A binder for this site has to recognize a β-sheet surface where exposed backbone, greasy side chains and charged residues lie close together. Backbone groups need hydrogen-bond partners, hydrophobic patches need a close fit, and charges are costly to bury unpaired. The target was a surface lipoprotein assembly modifier from Pasteurellaceae, possibly a single domain of it, and the binder was a 67-residue minibinder.

Target sequence: MSRGFMWARTPKQFFYLGSDFMAERTKVRQYGSDSKSLRLGWGQEWNWGISSRLGLSIMKREFKDIAKLGNLNLFSFGKRREDKIYGVNLSLWKRDWHIWGITPKLQLSWRKQDSNIPEMYSYTQKNVNMLFEKTF

Starting binder: SLEDLLIRMADFFVEEMAAASGEPPEAPSSLSSEEKLRELLDHLRRAPRVAIVAGEDGIAIWYETDN

Modelled complex:
């Protein structure tokens, strides 16, 4: 189930709020999970011809079973796998077009997954991407 | 002006949905303004519940999907 709210407050200012509840079913029960997430978005057009979008997200994922005896030392804690996932995404681009063909867009993203089994499932990922739109 | 606002809103929606999907970025190509608006409208058409409020304070869209 997903719900979303998007608001264009002015021609230059946009907001998004979303929530999701998902149940993943797999044939192997140990990989089935329930997830809840919240997402926030903010879009802003600045006077210099620069546009930005900031996205924030948090998700909590709980697995139905610990792997069936595959990790008995992890099972000794009496815990199902539980992940907390944080995301931040930033996009910046210039709207102005002198000669159509190229719009540079800078994308920054950060993702952190904290697991209650951190040695196997916790990580942090950071990405910087530069995209160029073309019209040739 | 209302059309321009909807087009910018559709652009924001497309960007937000792409970020939420976690799909890897593809070759850069922009949808036209009409295509972005069509994508927003198609998303809303598939949703069983949608509410849209437009006025002097802007446009707000609320939707609910069964996924």
């Amino acid at each position: 189930m997903s719900r979303g709210f998007m608001w264009a407050r002015t021609p230059k200012q946009f907001f998004y709020l979303g929530s999701d509840f998902m149940a993943e079913r797999t044939k192997v029960r140990q990989y089935g999970s329930d997830s809840k997430s919240l997402r926030l978005g903010w879009g802003q057009e600045w006077n210099w011809g620069i546009s930005s979008r900031l996205g924030l997200s948090i998700m909590k994922r709980e697995f139905k079973d610990i792997a069936k005896l595959g990790n008995l030392n992890l099972f000794s804690f009496g815990k199902r796998r539980e992940d907390k996932i944080y995301g931040v995404n930033l996009s910046l681009w210039k709207r102005d077009w002198h000669i159509w063909g190229i719009t540079p867009k800078l994308q920054l993203s950060w993702r952190k997954q904290d697991s209650n089994i951190p040695e196997m499932y916790s990580y942090t990922q950071k990405n910087v991407n530069m995209l160029f739109e073309k019209t040739f | 002006s209302l059309e321009d606002l909807l087009i910018r809103m559709a652009d924001f929606f497309v960007e937000e949905m792409a970020a939420a999907s976690g799909e890897p970025p593809e070759a850069p190509s922009s949808l036209s303004s009409e295509e972005k608006l069509r994508e927003l409208l198609d998303h809303l058409r598939r949703a069983p519940r949608v509410a849209i409020v437009a006025g002097e304070d802007g446009i707000a869209i609320w939707y609910e999907t069964d996924n």

Every structure and outcome here came from prediction, with no affinity actually measured.

In the starting model, the binder's second strand paired with the target backbone at Ser2, Gly4, Met6 and Ala8. Its first helix lay across target Met6, Phe14 and Tyr16 and reached Arg53. Each round began from the working design, meaning the best one so far.

Round 1 combined E15V, A19F and E64D, and was predicted to diminish binding. In the first helix, binder Glu15 had formed a salt bridge with target Lys105, while Ala19 only grazed target Arg53. On the strand, binder Glu64 had paired with target Arg3. Valine removes a charge and aspartate shortens its reach, but the variant could not be placed reliably, so that explanation was tentative.

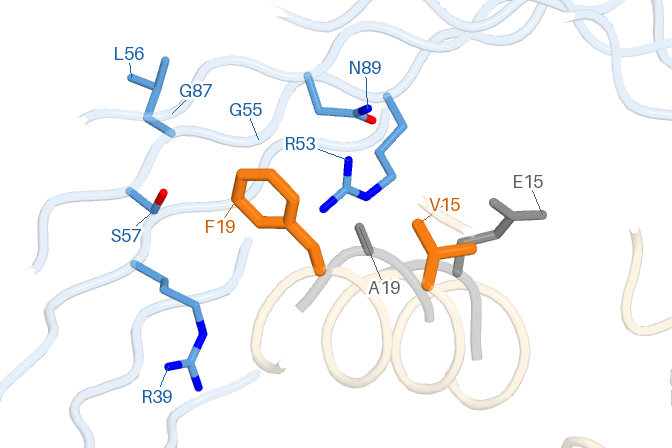
A19F and E15V are shown with old side chains gray, new ones orange, and target residues, including Arg39, Arg53 and Asn89, blue. These views use one predicted model apiece and draw its polar contacts as dashes; the text follows the consensus of the predictions, so the two can differ.

In round 2, S30E and D57N were expected to leave affinity about the same, and were not kept. Binder Ser30, in the second helix, had no consistent partner, and loop residue Asp57 had used its backbone to hydrogen-bond to target Trp7. The new binding geometry was uncertain.

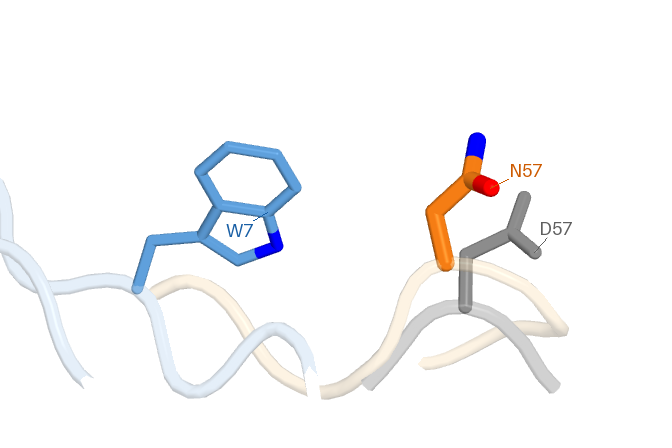
D57N is shown beside target Trp7.

M9T, in round 3, made little difference to predicted binding. Binder Met9 had reached from the first helix to target Met6, Ala8 and Phe14. Threonine is smaller and more polar, but no dependable model showed how it was accommodated.

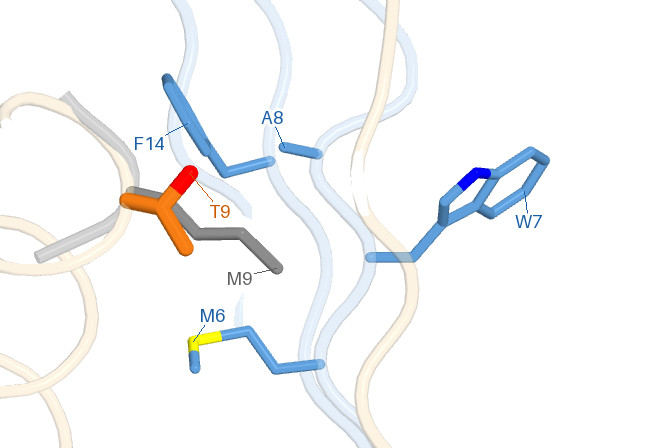
M9T is shown with target Met6, Trp7, Ala8 and Phe14.

Round 4 tried M9L, which was expected to enhance affinity. Leucine kept target Met6 and Phe14 and let go of Ala8. Binder Ile61 and Tyr63 now packed against target Met6, while binder Phe12 left it. Leucine suits helices and is less flexible than methionine, so it may have covered this patch at a lower cost in ordering. It entered the working design.

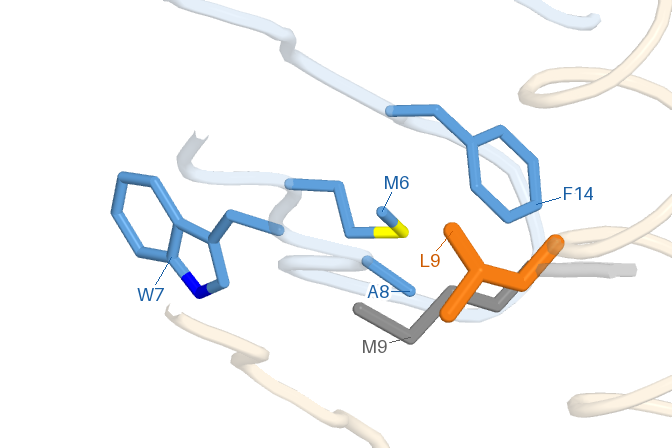
M9L is shown with target Met6, Trp7, Ala8 and Phe14.

S29A, S30Q and G58N followed in round 5 and were predicted to boost binding. Where serine had lacked a steady partner, binder Gln30 hydrogen-bonded to the backbone of target Phe132 and Lys134 and lay against Glu133 and Lys134. In the binder's loop, Asn58 packed against target Arg9, which glycine had only brushed. Binder Ala29 made no lasting contact. The longer polar side chains plausibly helped, though neither was tested alone. All three mutations were carried forward.

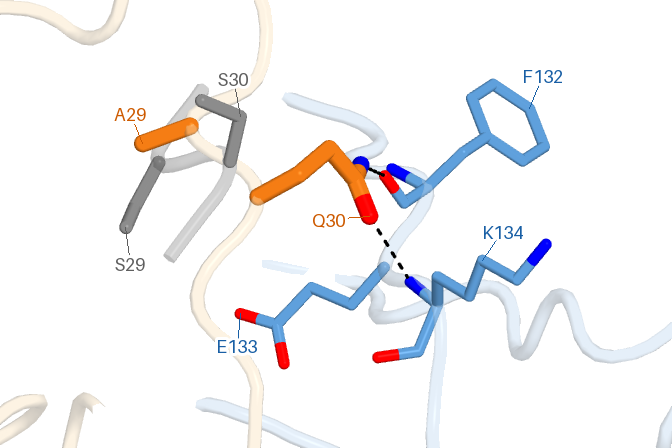
S30Q and S29A are shown with target Phe132, Glu133 and Lys134.

Round 6 brought F12I, E16G and Q30M, together expected to reduce affinity sharply. Binder Phe12 had spanned target Phe14 to Tyr16, Gly41 to Gly43, and Arg53; isoleucine reached only Phe14 and Tyr16. Binder Gly16 gave up glutamate's salt bridge to target Arg53, and methionine could not replace glutamine's hydrogen bonds. Glycine may also have loosened the helix.

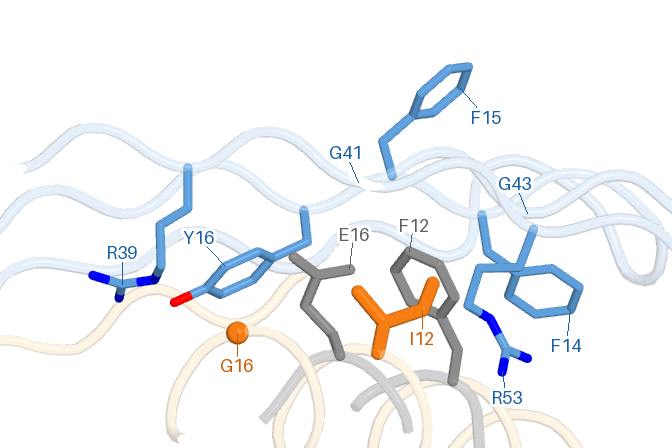
F12I and E16G are shown with target residues including Phe14, Tyr16, Arg39 and Arg53.

With F12Y, L40V and Y63N, round 7 was predicted to diminish binding greatly. Binder Tyr12 left target Phe15 and Tyr16 and hydrogen-bonded to Glu45, perhaps because its hydroxyl needed a polar partner. Binder Val40, in the third helix, scarcely reached target Met6, which leucine had covered. Binder Asn63 preserved the strand pairing but lost tyrosine's packing against target Met6 and Tyr16. Any of these could have contributed.

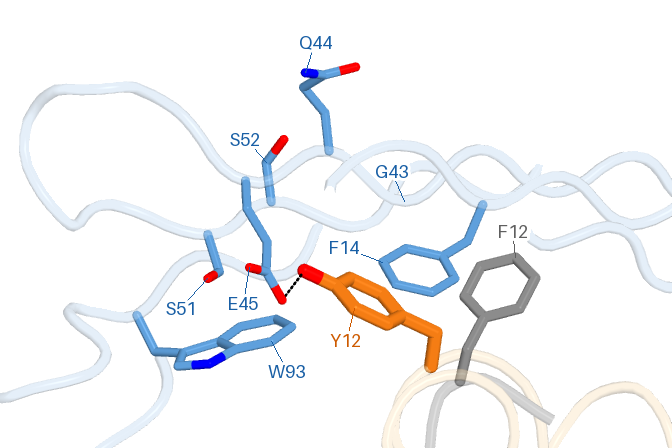
F12Y is shown with target residues including Phe14, Gly43, Glu45 and Trp93.

Round 8 tested F12M alone, and expected affinity hardly moved. Methionine retained target Phe14, Phe15, Tyr16 and Arg53 while releasing Gly41 to Gly43. Binder Asp11 took over from Glu16 in pairing with target Arg53. A flexible hydrophobic chain could apparently stand in for the ring, though the working design kept phenylalanine.

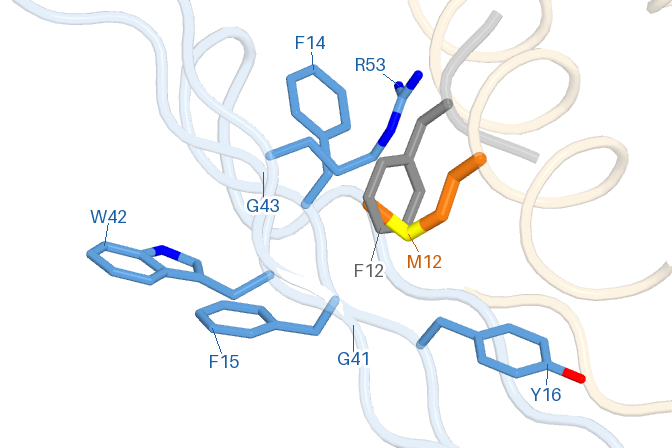
F12M is shown with target Phe14 to Tyr16, Gly41 to Gly43, and Arg53.

The round 9 mutations, L5A, I59L and E64K, were expected to reduce affinity. Shortening binder Leu5 in the first helix kept its contact with target Pro11 but lost Ala8. Binder Leu59 preserved the backbone bond to target Ala8. Binder Lys64 put a positive charge beside target Arg3, so repulsion and thinner packing were both plausible causes.

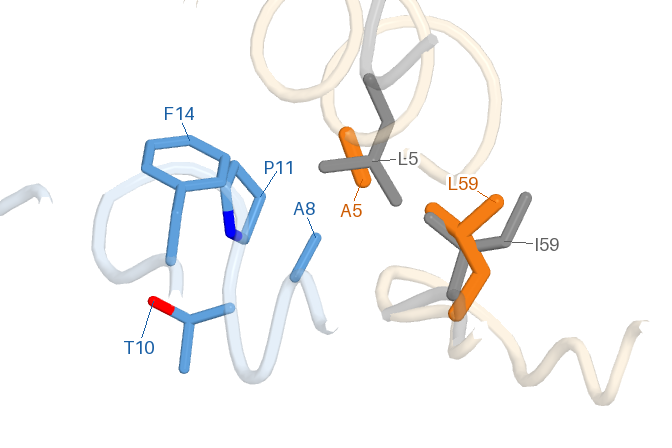
L5A and I59L are shown with target Ala8, Thr10, Pro11 and Phe14.

Round 10 paired D57W with E64N and was predicted to diminish binding severely. Tryptophan rested on target Pro11, as aspartate had. Asparagine stayed against target Arg3 but lost Met1. Removing a negative charge near arginine, or putting a bulky ring in a loop, might have hurt, but the modest contact changes did not explain so large a drop.

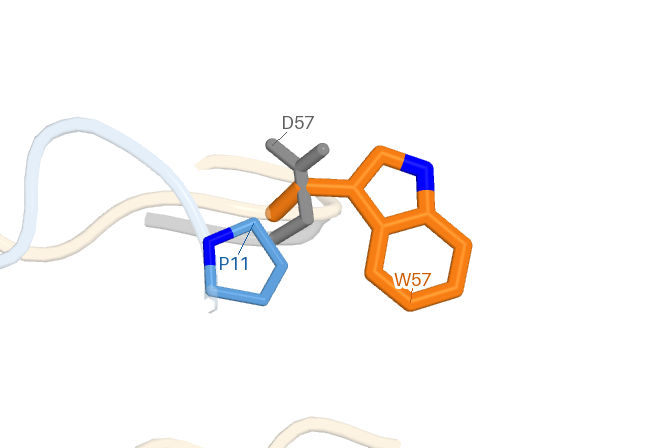
D57W is shown beside target Pro11.

For Y63W in round 11, predicted binding stayed about level. Tryptophan maintained the backbone pairing with target Gly4 and the packing against Gly4, Met6 and Tyr16. Tyrosine's hydrogen bond to target Tyr16 disappeared, suggesting it was dispensable when a large ring remained. The working design was unchanged.

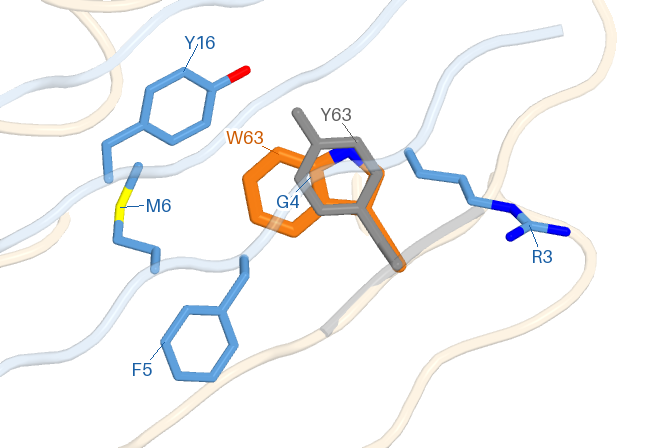
Y63W is shown with target Arg3 to Met6 and Tyr16.

L9P, D57L and E64K made up round 12, which was expected to reduce affinity drastically. The original residues had touched target Met6 and Phe14, Pro11, and Met1 and Arg3, respectively. No trustworthy arrangement emerged for the variant. Proline lacks the backbone NH that a helix relies on, making it a suspect alongside the charge reversal.

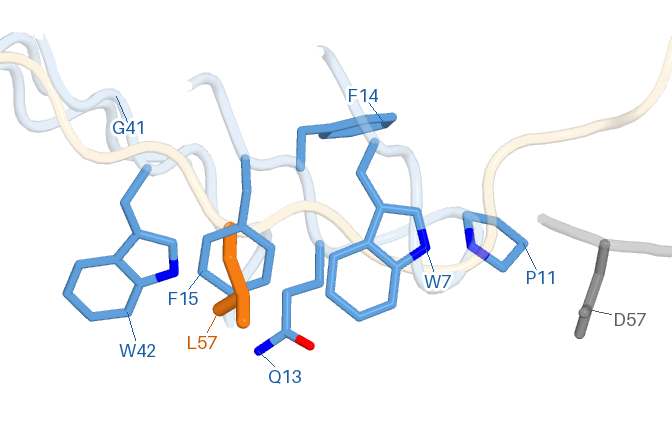
D57L is shown with the variant laid onto the earlier design's pose, with target residues including Trp7, Pro11 and Phe14.

Round 13 introduced F12M, A19R and I59L, with no appreciable change in expected affinity. Binder Met12 again covered less than phenylalanine, Arg19 reached target Asn89, and binder Leu59 maintained the strand pairing. Gains and losses may have cancelled, or all been small. None was retained.

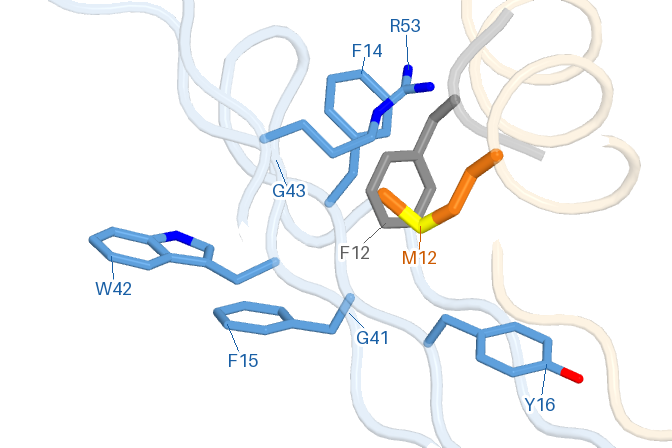
F12M is shown with target residues including Phe14, Phe15, Tyr16 and Arg53.

Combining F12M and Y63W in round 14 left predicted binding much as it was. Methionine held the same target residues as in round 8, and tryptophan added target Phe5 to the packing seen in round 11. Two individually tolerated mutations were thus tolerated together, without displacing the working design.

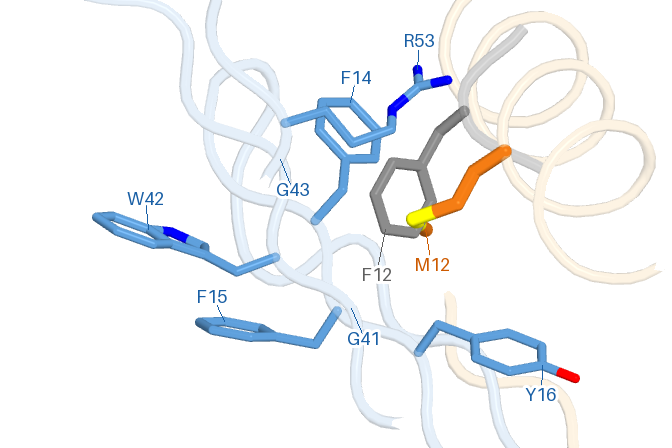
F12M is shown with target residues including Phe14, Tyr16, Trp42 and Arg53.

In round 15, S21R, W62F and Y63W were predicted to boost binding. On the strand, binder Phe62 lay against target Arg3, whereas tryptophan had lain against Phe5. Binder Trp63 covered target Gly4, Met6 and Tyr16, and binder Arg21, like the serine before it, had no stable partner. Elsewhere, binder Phe12 regained target Met6, while binder Gln30 lost target Lys134. Since Y63W alone had been neutral, the gain probably involved one or both of its companions. All three joined the working design.

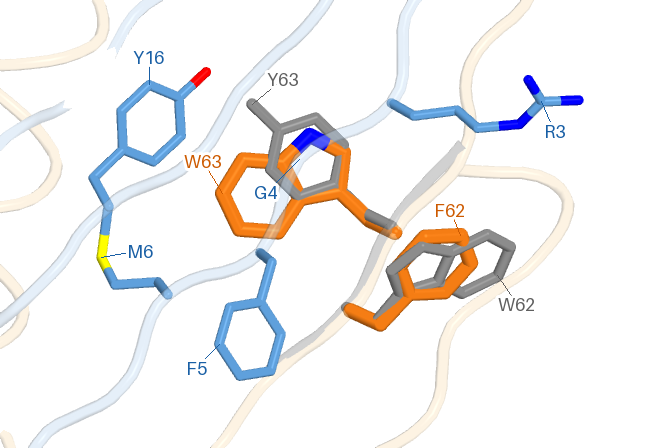
Y63W and W62F are shown with target Arg3 to Met6 and Tyr16.

Round 16 placed I7R and A19R in the first helix, a pair expected to enhance affinity. Binder position 7 had no steady target contact before or after. Binder Ala19 had offered a backbone hydrogen bond to target Arg39; arginine instead bonded to the backbone of target Leu40 and Leu56 and packed against Gly55 and Asn89. Its long chain and hydrogen-bond donors suit exposed carbonyls, making it the likelier contributor. Still, A19R was never isolated, and in the neutral round 13 it had not formed those bonds. Both mutations were kept.

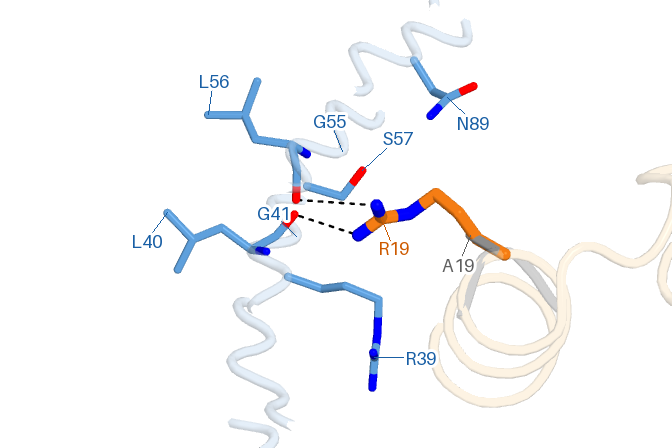
A19R is shown with target residues including Leu40, Gly55, Leu56 and Asn89.

D11E, F13L and W63Y, in round 17, were predicted to diminish binding by a wide margin. Binder Glu11 kept the salt bridge to target Arg53, and binder Leu13 still touched target Met6. Binder Tyr63 traded packing against target Tyr16 for a hydrogen bond. Nearby, binder Leu9 lost target Phe14, and binder Phe12 lost target Met6 and Phe15. Tyrosine and tryptophan had earlier been interchangeable, so the helix mutations may have unsettled the hydrophobic cluster.

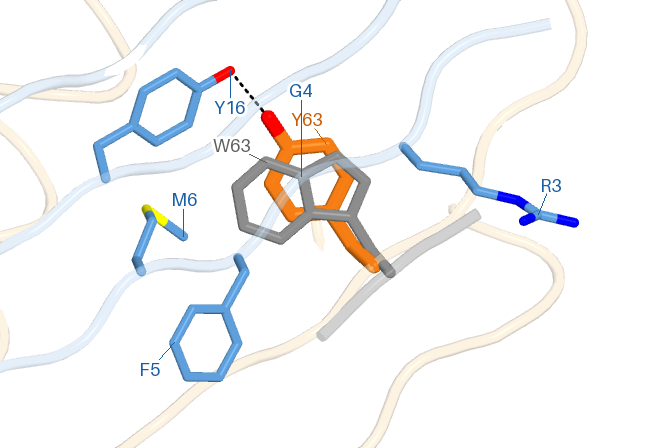
W63Y is shown with target Arg3 to Met6 and Tyr16.

Round 18 tried D4R and M17E, which were expected to reduce affinity. Both sat in the first helix, where position 4 had no consistent target contact either way. Binder Met17 had packed against target Tyr16, and glutamate hydrogen-bonded to it instead. Binder Arg19 also lost its bond to target Leu40. Neutral variants had lost the methionine contact too, so the cost may have come from introducing a charge beside the hydrophobic patch, though D4R could not be excluded.

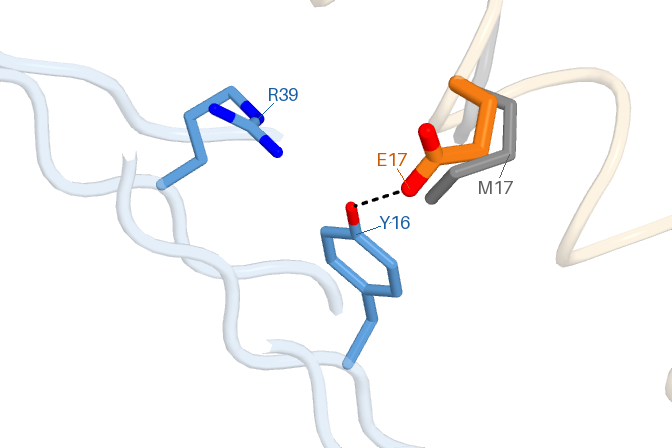
M17E is shown with target Tyr16 and Arg39.

The best design overall came from round 16 and carried I7R, M9L, A19R, S21R, S29A, S30Q, G58N, W62F and Y63W. It was predicted to bind far better than the start, with a confidently modelled interface.

Final binder: SLEDLLRRLADFFVEEMARARGEPPEAPAQLSSEEKLRELLDHLRRAPRVAIVAGEDNIAIFWETDN

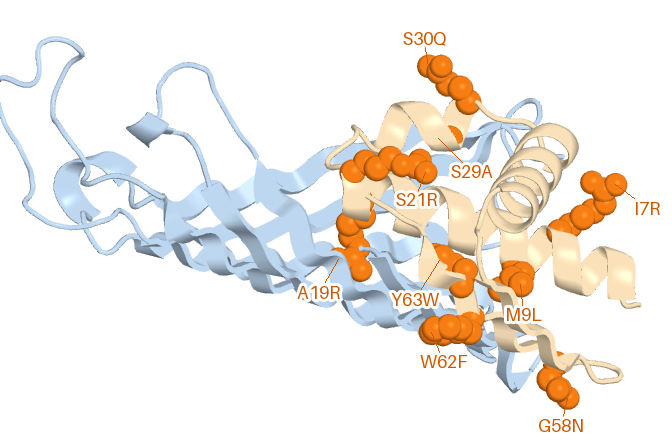
The final complex is shown with the target pale blue, the binder pale orange, and side chains that differ from the start as orange spheres.

The predictions favored a binder that paired its backbone at positions 59, 61, 63 and 65 with the target's first strand and covered target Met6, Phe14 and Tyr16 with hydrophobic side chains. On the binder, that meant leucine at 9, phenylalanine or methionine at 12, and a large aromatic at 63, with Phe13 and Met17 probably best left in place.

Around that core, with evidence only from combined mutations, they favored binder Arg19 reaching the target backbone, and binder Phe62 and Glu64 beside target Arg3. Binder Asp11 and Glu15 complemented target Arg53 in the final model. Binder Gln30 and Asn58 arrived with a predicted gain, although only Asn58 kept its contact to the end.

The predictions disfavored combinations that put proline or glycine into the first helix, shrank or added polarity to several core side chains, introduced a charge at binder position 17, or replaced binder Glu64.